The starting design was a 65-residue minibinder that laid two helices and their connecting loop against 40S ribosomal protein S12 from flowering plants.

Target: MSGEDAPVAEAPAPALGEPMDIMTALQLVLRKSRAHGGLARGLHEAAKVIEKHAAQLCVLAEDCDQADYVKLVKALCADHNVSLITVPSAKTLGEWAGLCKIDSEGKARKVVGCACVVVKDYGEESEGLHIVQEYVKSH

Starting binder: GNEEEEEKEEMKEQIVRELILILEDVEDKTILRLAAIIIRRNGWKVSKRTRKRVEEVLKELEEEQ

Predicted structure:
Amino acid sequence: MSGEDAPVAEAPAPALGEPMDIMTALQLVLRKSRAHGGLARGLHEAAKVIEKHAAQLCVLAEDCDQADYVKLVKALCADHNVSLITVPSAKTLGEWAGLCKIDSEGKARKVVGCACVVVKDYGEESEGLHIVQEYVKSH
Amino acid sequence: GNEEEEEKEEMKEQIVRELILILEDVEDKTILRLAAIIIRRNGWKVSKRTRKRVEEVLKELEEEQ
Repeated sequence: MSGEDAPVAEAPAPALGEPMDIMTALQLVLRKSRAHGGLARGLHEAAKVIEKHAAQLCVLAEDCDQADYVKLVKALCADHNVSLITVPSAKTLGEWAGLCKIDSEGKARKVVGCACVVVKDYGEESEGLHIVQEYVKSH
Repeated sequence: GNEEEEEKEEMKEQIVRELILILEDVEDKTILRLAAIIIRRNGWKVSKRTRKRVEEVLKELEEEQ
């Protein structure tokens, strides 16, 4: 448990009549996976899940200053046939993965950046999950 | 500022820690080799034990080529 009573920031609801965008869907998927205990956070945990062939999705932040790290994650996913989605910001990914403190107003504070997370168990089914799964099939 | 620079340094330190854990705990040879290459290429300061592990992994790569 990352905290006894810390609220999790909620993904924005999709607008009426519009499909949820991929980043919003991804945020929801990661939130649900984290709540279910199916989220590996950080490269070491991700590598363990991937080598055991238990990874369903890898999420990589591309703003990492370490280009070789980005290449490592991409190569690893390709070698193990793990679906990969990139996001632009390690701070955003860290926030979505729960590597932060939530203040009394429900906003994330002291976000620890996270360059890589892996989902081994999606947890609850959701509209976001269907969007993410369709996205990775077409990319 | 100072906060932005500290955040980048913290991210680098986190990455180094994760790579060290990979060298100690992961069995997949491809992952091990990439982690070792990254540490050597970037010249990061690591313990004697970690340095030895990096060289062991890289020596295995050379022998398989």

The binder's first helix ran past target G113, Y69 and H44, its loop met target K48 and E51, and its second helix covered target L72 and L76. All structures and outcomes here were computed, and none was measured. Each design was built on and compared with the best so far, called the template.

## Design 1: M11V, E18K, I22V, I31E

These changes were flagged for a possible large loss of affinity. No reliable pose emerged. Binder I31 had rested on target A47 and L76, so burying a charge there is one plausible cause.

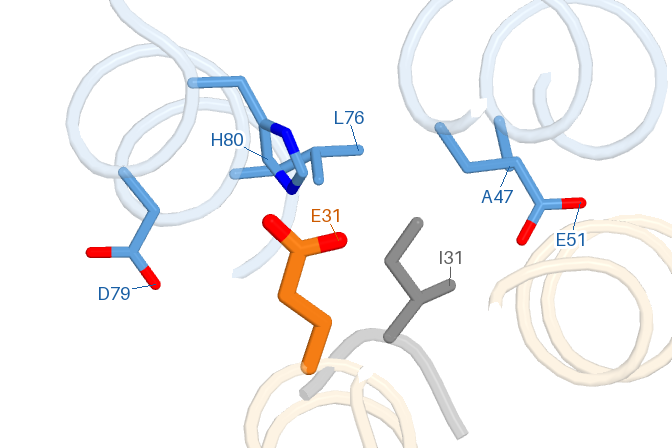
I31E overlaid on the template's pose near target A47 and L76, with the old side chain gray, the new orange and target residues blue. Each close-up shows one of several predicted models, with close polar atoms joined by dashes; some don't hold up in repeat predictions, and the text doesn't count them.

## Design 2: K8I, L21M, D25E, R41V

This set was predicted to be unfavorable for binding. Binder E25 still hydrogen-bonded to target H44 but let go of K48, and V41 could not replace arginine's salt bridge to target D68. Either loss may have mattered.

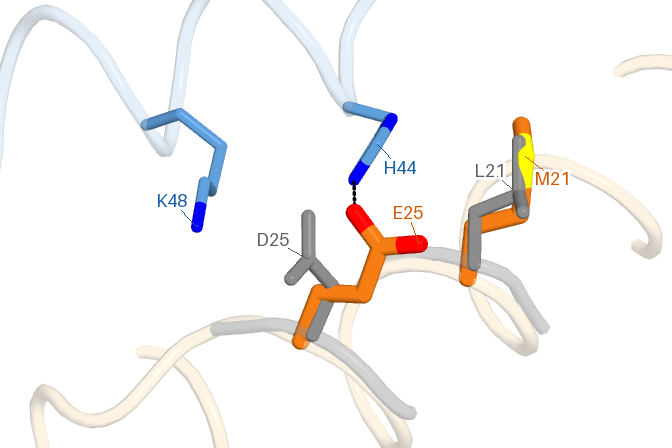
D25E and L21M beside target H44 and K48.

## Design 3: E7D, T30R, L34M, I38M

The prediction: a better binder, and the new template. Binder M34 spread from target L72 onto A75 and L76, as a flexible hydrophobic chain can, while M38 traded target L72 for Y69. Binder R30 settled against the acidic target D79, and position 7 switched its salt bridge from target K91 to K110. No single change can take the credit.

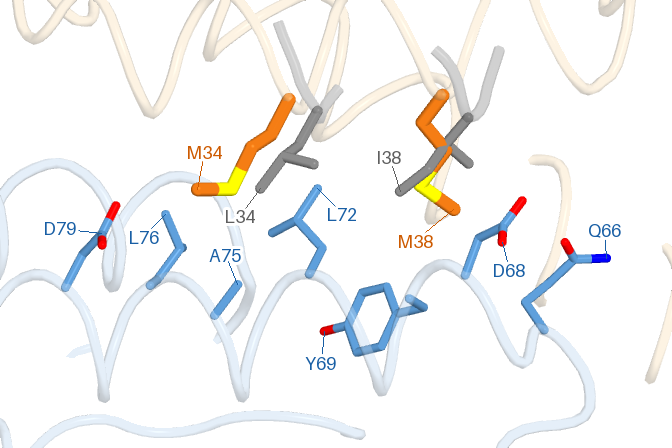
I38M and L34M among target D68, Y69, L72, A75 and L76.

## Design 4: N2G, V26A

This variant was expected to lose affinity. Binder V26 had leaned on target K48 and E51, whereas alanine only grazed E51. Position 2 made no lasting contact either way, pointing to lost loop packing.

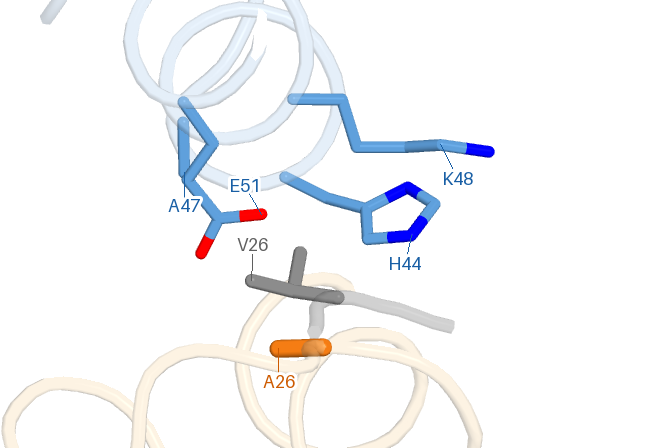
V26A near target K48 and E51.

## Design 5: K8R, I15Q, E18P, D28S

With these changes, the modelled hold on the target weakened. Binder E18 had hydrogen-bonded to the backbone of target L43 and H44. Proline cannot do that and tends to distort helices. The binder also lost K8's salt bridge to target D65 and I15's packing against target Q66 and Y69.

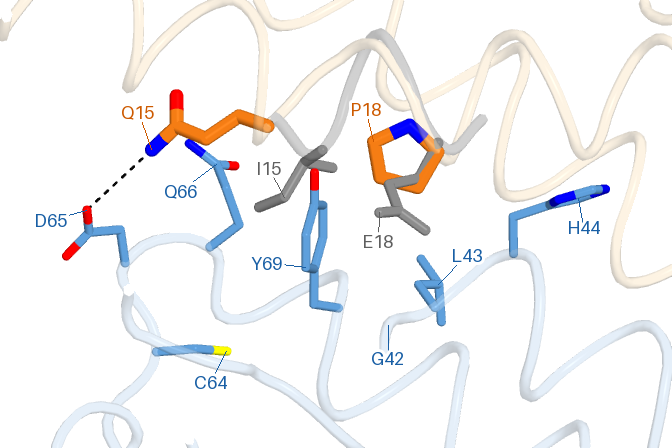
E18P and I15Q near target L43, H44, Q66 and Y69.

## Design 6: E18M, L19V

This pair drew a flag for possible affinity loss. Binder M18 lay against target L43 and H44 without glutamate's backbone hydrogen bonds, suggesting that packing was a poor substitute. The smaller V19 also lost a faint contact with target L72.

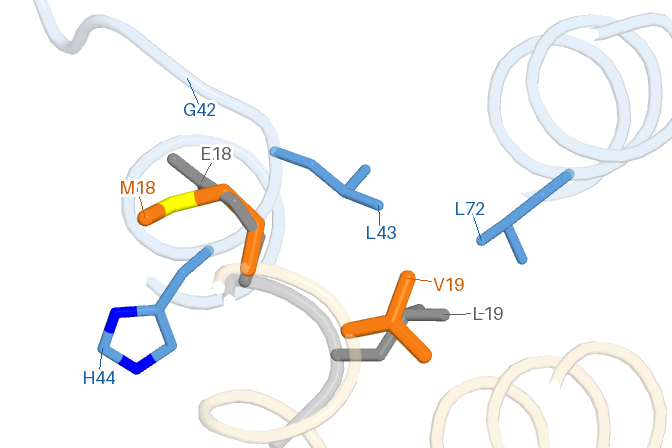
E18M and L19V near target L43, H44 and L72.

## Design 7: I22V, E27K, I31L, R33Y

These changes were computed to favor binding and entered the template. Binder L31 exchanged target A47 for L43 and L72 while keeping L76, perhaps fitting that hydrophobic patch better. Binder V22 also released target A47, K27 kept the backbone bond to target E51, and Y33 stayed clear of the interface. Elsewhere, binder E18 and D28 gained hydrogen bonds to target Y69 and H80, respectively.

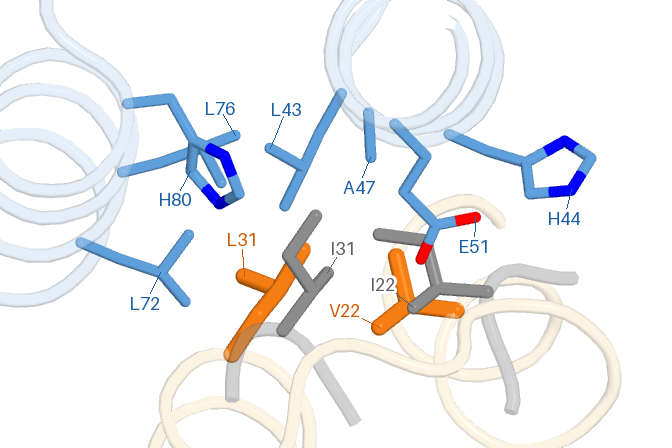
I31L and I22V among target L43, H44, L72 and L76.

## Design 8: M11Q, Q14S, I15H, E18L

The prediction: a much worse binder. Its placement was uncertain, but the changes put polar groups where binder M11 and I15 had packed, and removed the carboxylate that bonded to target L43 and Y69.

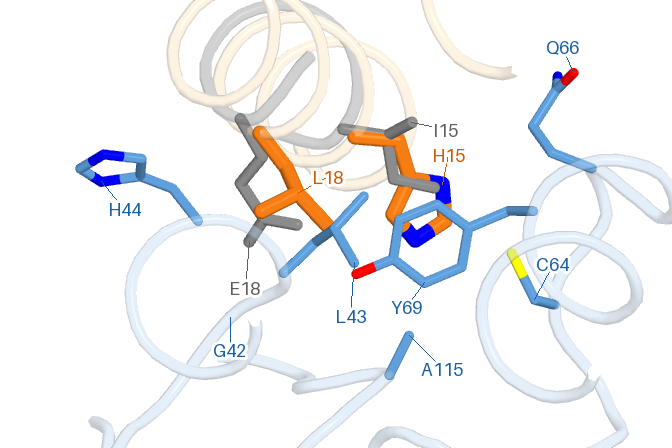
E18L and I15H overlaid on the template's pose near target L43, Q66 and Y69.

## Design 9: E3D, L19K, V26M, K27R

This variant was expected to lose much of its affinity, and it found no dependable pose. Binder L19 had only brushed target L43 and L72, but a lysine may be unwelcome beside those leucines.

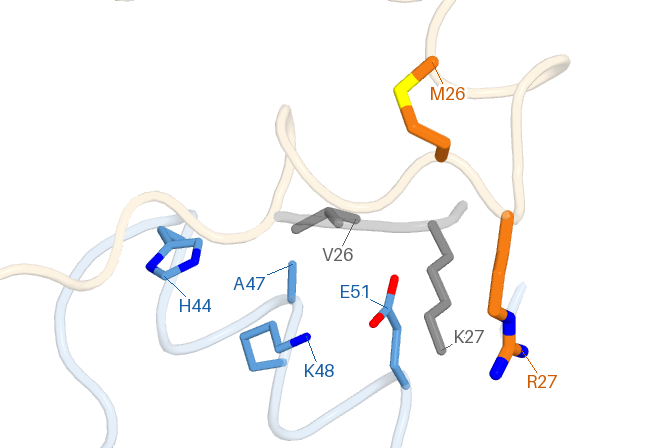
V26M and K27R overlaid on the template's pose near target A47 and E51.

## Design 10: L19A, D25E

With this pair, the predicted grip was far weaker. The longer binder E25 kept the salt bridge to target K48 but lost the packing and backbone bond there. A19 no longer reached the target and may also have loosened the binder's own core.

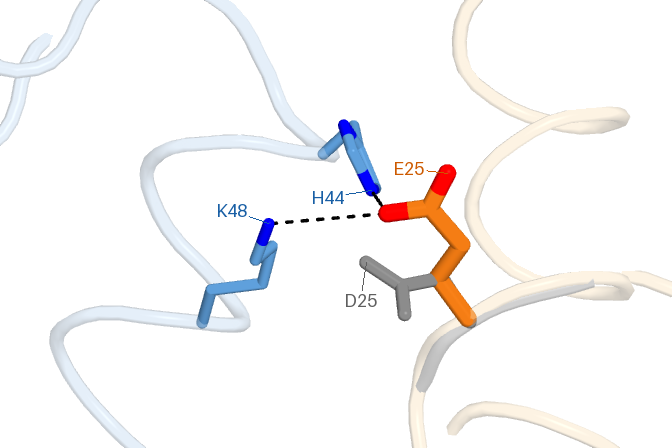
D25E beside target H44 and K48.

## Design 11: K8E, L21F, D25N, R30E

The flag here was for a possible steep drop in affinity, with no trustworthy pose. Charge offers an explanation: binder N25 could not form a salt bridge with target K48, while E8 and E30 would face the acidic target D65 and D79.

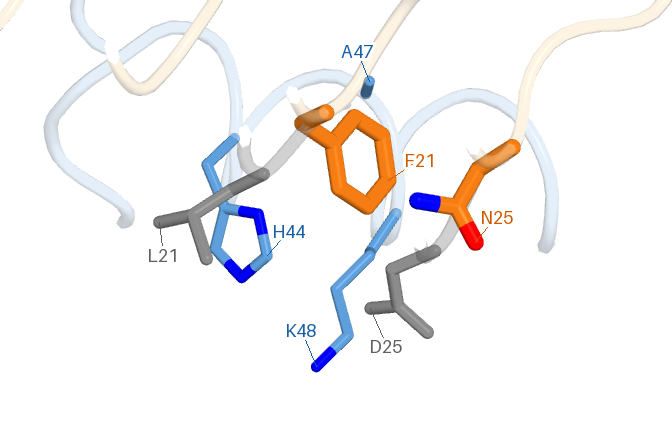
L21F and D25N near target H44 and K48.

## Design 12: E10D, M11L, I15Q, E18M

This set was predicted to be strongly unfavorable, and its pose was unresolved. I15Q and E18M had each appeared in weaker designs, and together they may have undone both packing and hydrogen bonding around target Y69.

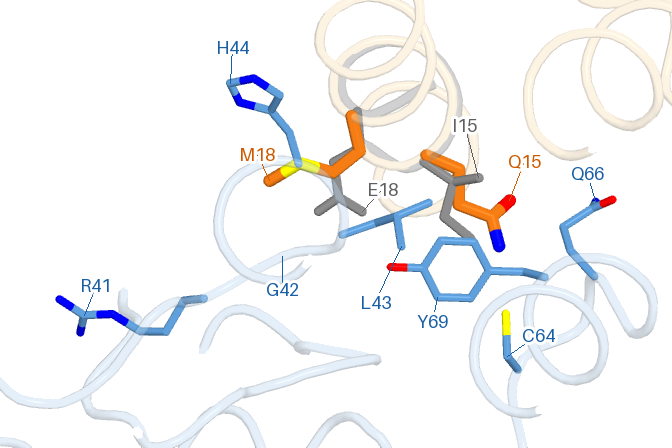
E18M and I15Q overlaid on the template's pose near target L43, Q66 and Y69.

## Design 13: N2G, V16I

The computed verdict: a better binder, so both changes joined the template. Neither position held a steady contact before or after. Binder M38 gained packing against target Q66, but the contacts do not really explain the improvement.

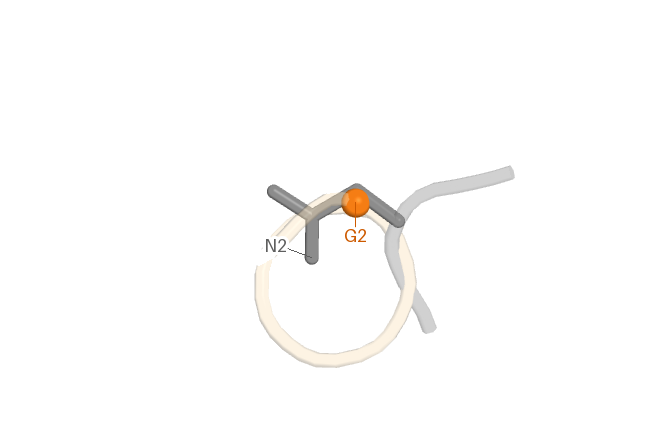
N2G, with no target residue close enough to draw.

## Design 14: E18D, D25E, A35L, R41K

This variant was expected to lose affinity sharply. The shorter binder D18 lost the hydrogen bonds to target L43 and Y69, and the longer E25 lost target K48. Binder K41 kept the salt bridge to target D68, and L35 pressed on target L72. Every charge was preserved, suggesting that reach and shape mattered.

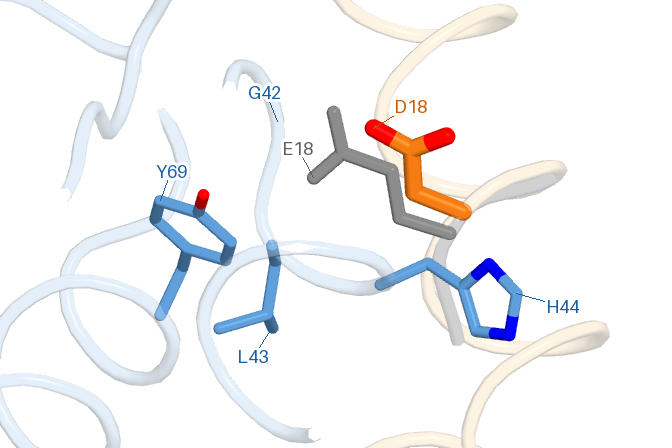
E18D near target G42, L43, H44 and Y69.

## Design 15: I15F, L19F

With these phenylalanines, the modelled hold was far weaker. Yet both packed more widely: binder F15 added target C64 and A115, and F19 met target L43 and Y69. Their bulk may have shifted the binder, whose K8, M11 and D28 lost contacts with target D65, C114 and H80, respectively.

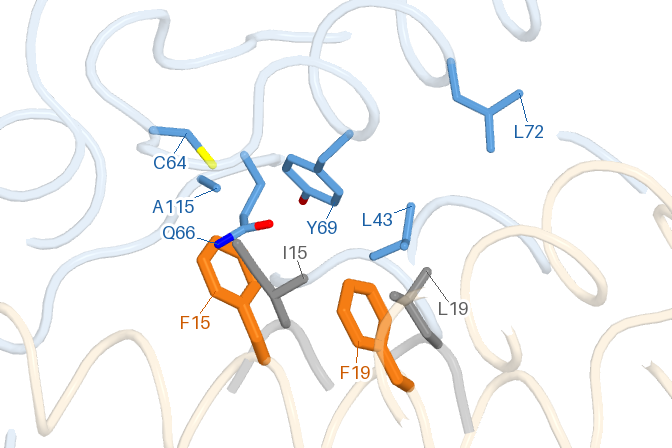
I15F and L19F among target L43, C64, Y69 and A115.

## Design 16: K12T, V26M, L31H, M34D

These changes raised a flag for a possible major affinity loss. Binder H31 left the target's leucine patch for E51, D34 put a charge against target L72, and D28 came close to the like-charged target E51. Poorer hydrophobic cover probably outweighed the wider packing of binder M26.

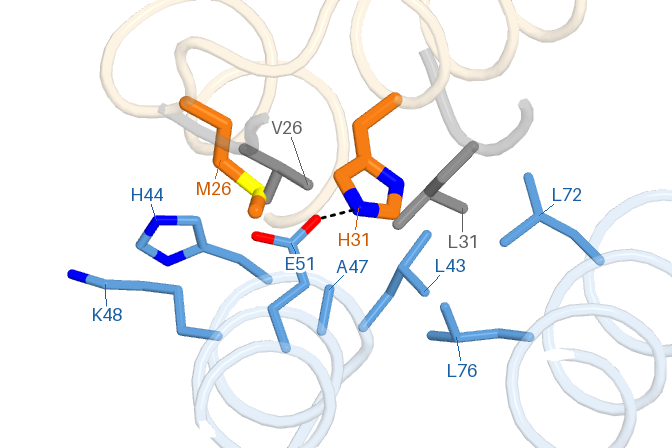
L31H and V26M near target L43, A47, E51, L72 and L76.

## Design 17: M11V, D28A, M38V, N42Y

This set was computed to be highly unfavorable, with no convincing pose. Alanine could not keep binder D28's hydrogen bond to target H80, and the valines may have fallen short of surfaces that the methionines had reached.

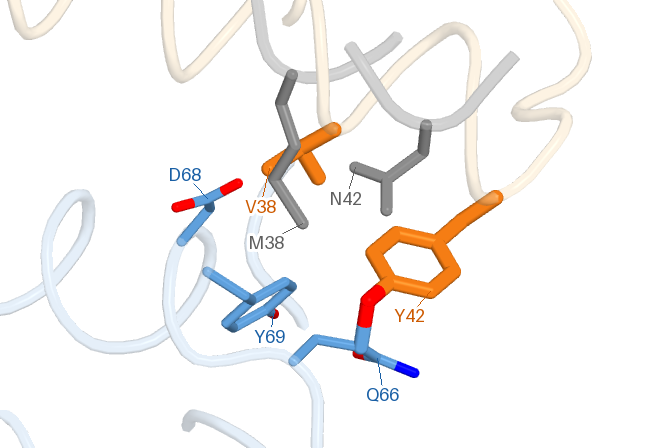
M38V and N42Y near target Q66, D68 and Y69.

## Design 18: E10Y, D25N, V26H, D28Q

The prediction: a far worse binder, of uncertain placement. Binder E10 had formed salt bridges with target K101 and K110, and D25 with target K48. Neutral replacements would forfeit those attractions.

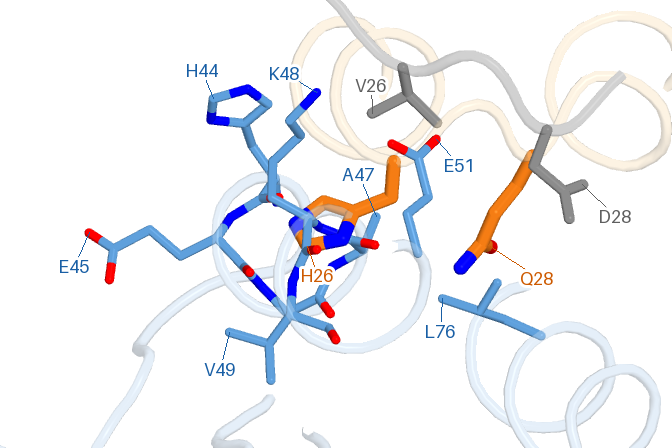
D28Q and V26H overlaid on the template's pose near target A47, K48 and E51.

## Design 19: K8Y, I15F

This variant was expected to lose a great deal of affinity. Binder F15 still lay on target Q66 and Y69, but Y8 scarcely reached target D65, and binder D7 and E10 lost their salt bridges to target K110. Again, bulk may have displaced the first helix.

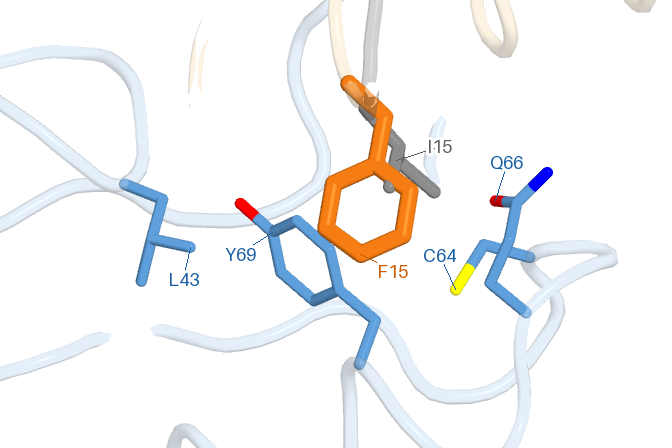
I15F beside target Q66 and Y69.

## The best design

Design 13 was the overall best, predicted to bind far better than the start. It carried N2G, E7D, V16I, I22V, E27K, T30R, I31L, R33Y, L34M and I38M.

Final binder: GGEEEEDKEEMKEQIIRELILVLEDVKDKRLLYMAAIMIRRNGWKVSKRTRKRVEEVLKELEEEQ

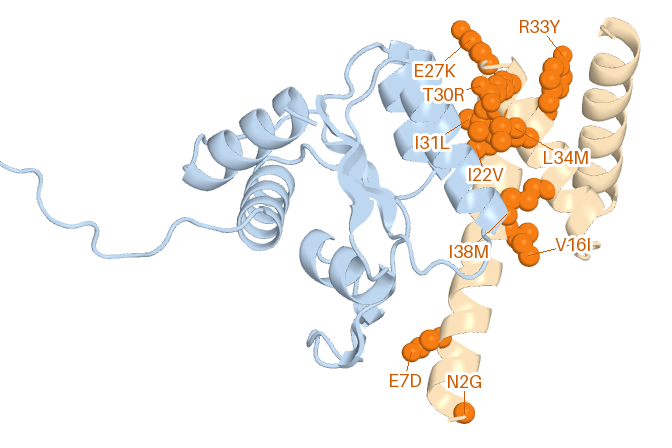
The final complex, with the target pale blue, the binder pale orange and changed side chains as orange spheres.

## What this target wants

Because changes came in groups, preferences at single positions are inferences. The predictions favor medium-sized hydrophobic side chains at the center: binder V22, L31 and M34 over the patch around target L43, L72 and L76, binder I15 and M38 on target Q66 and Y69, and binder M11 and V26 on target G113 and A47, respectively.

They also favor acids of a particular length, with binder E18 reaching target Y69 and the backbone of L43, and binder D25 meeting target H44 and K48. Every design that replaced either fared worse. Around the rim, they favor binder D7 and E10 near the target's lysines, D28 near target H80, and R30 and R41 opposite target D79 and D68.

The predictions argue against polar or charged groups on the leucine patch, replacing binder L19, removing the rim's complementary charges, and aromatic bulk at binder position 15, even when it adds contacts.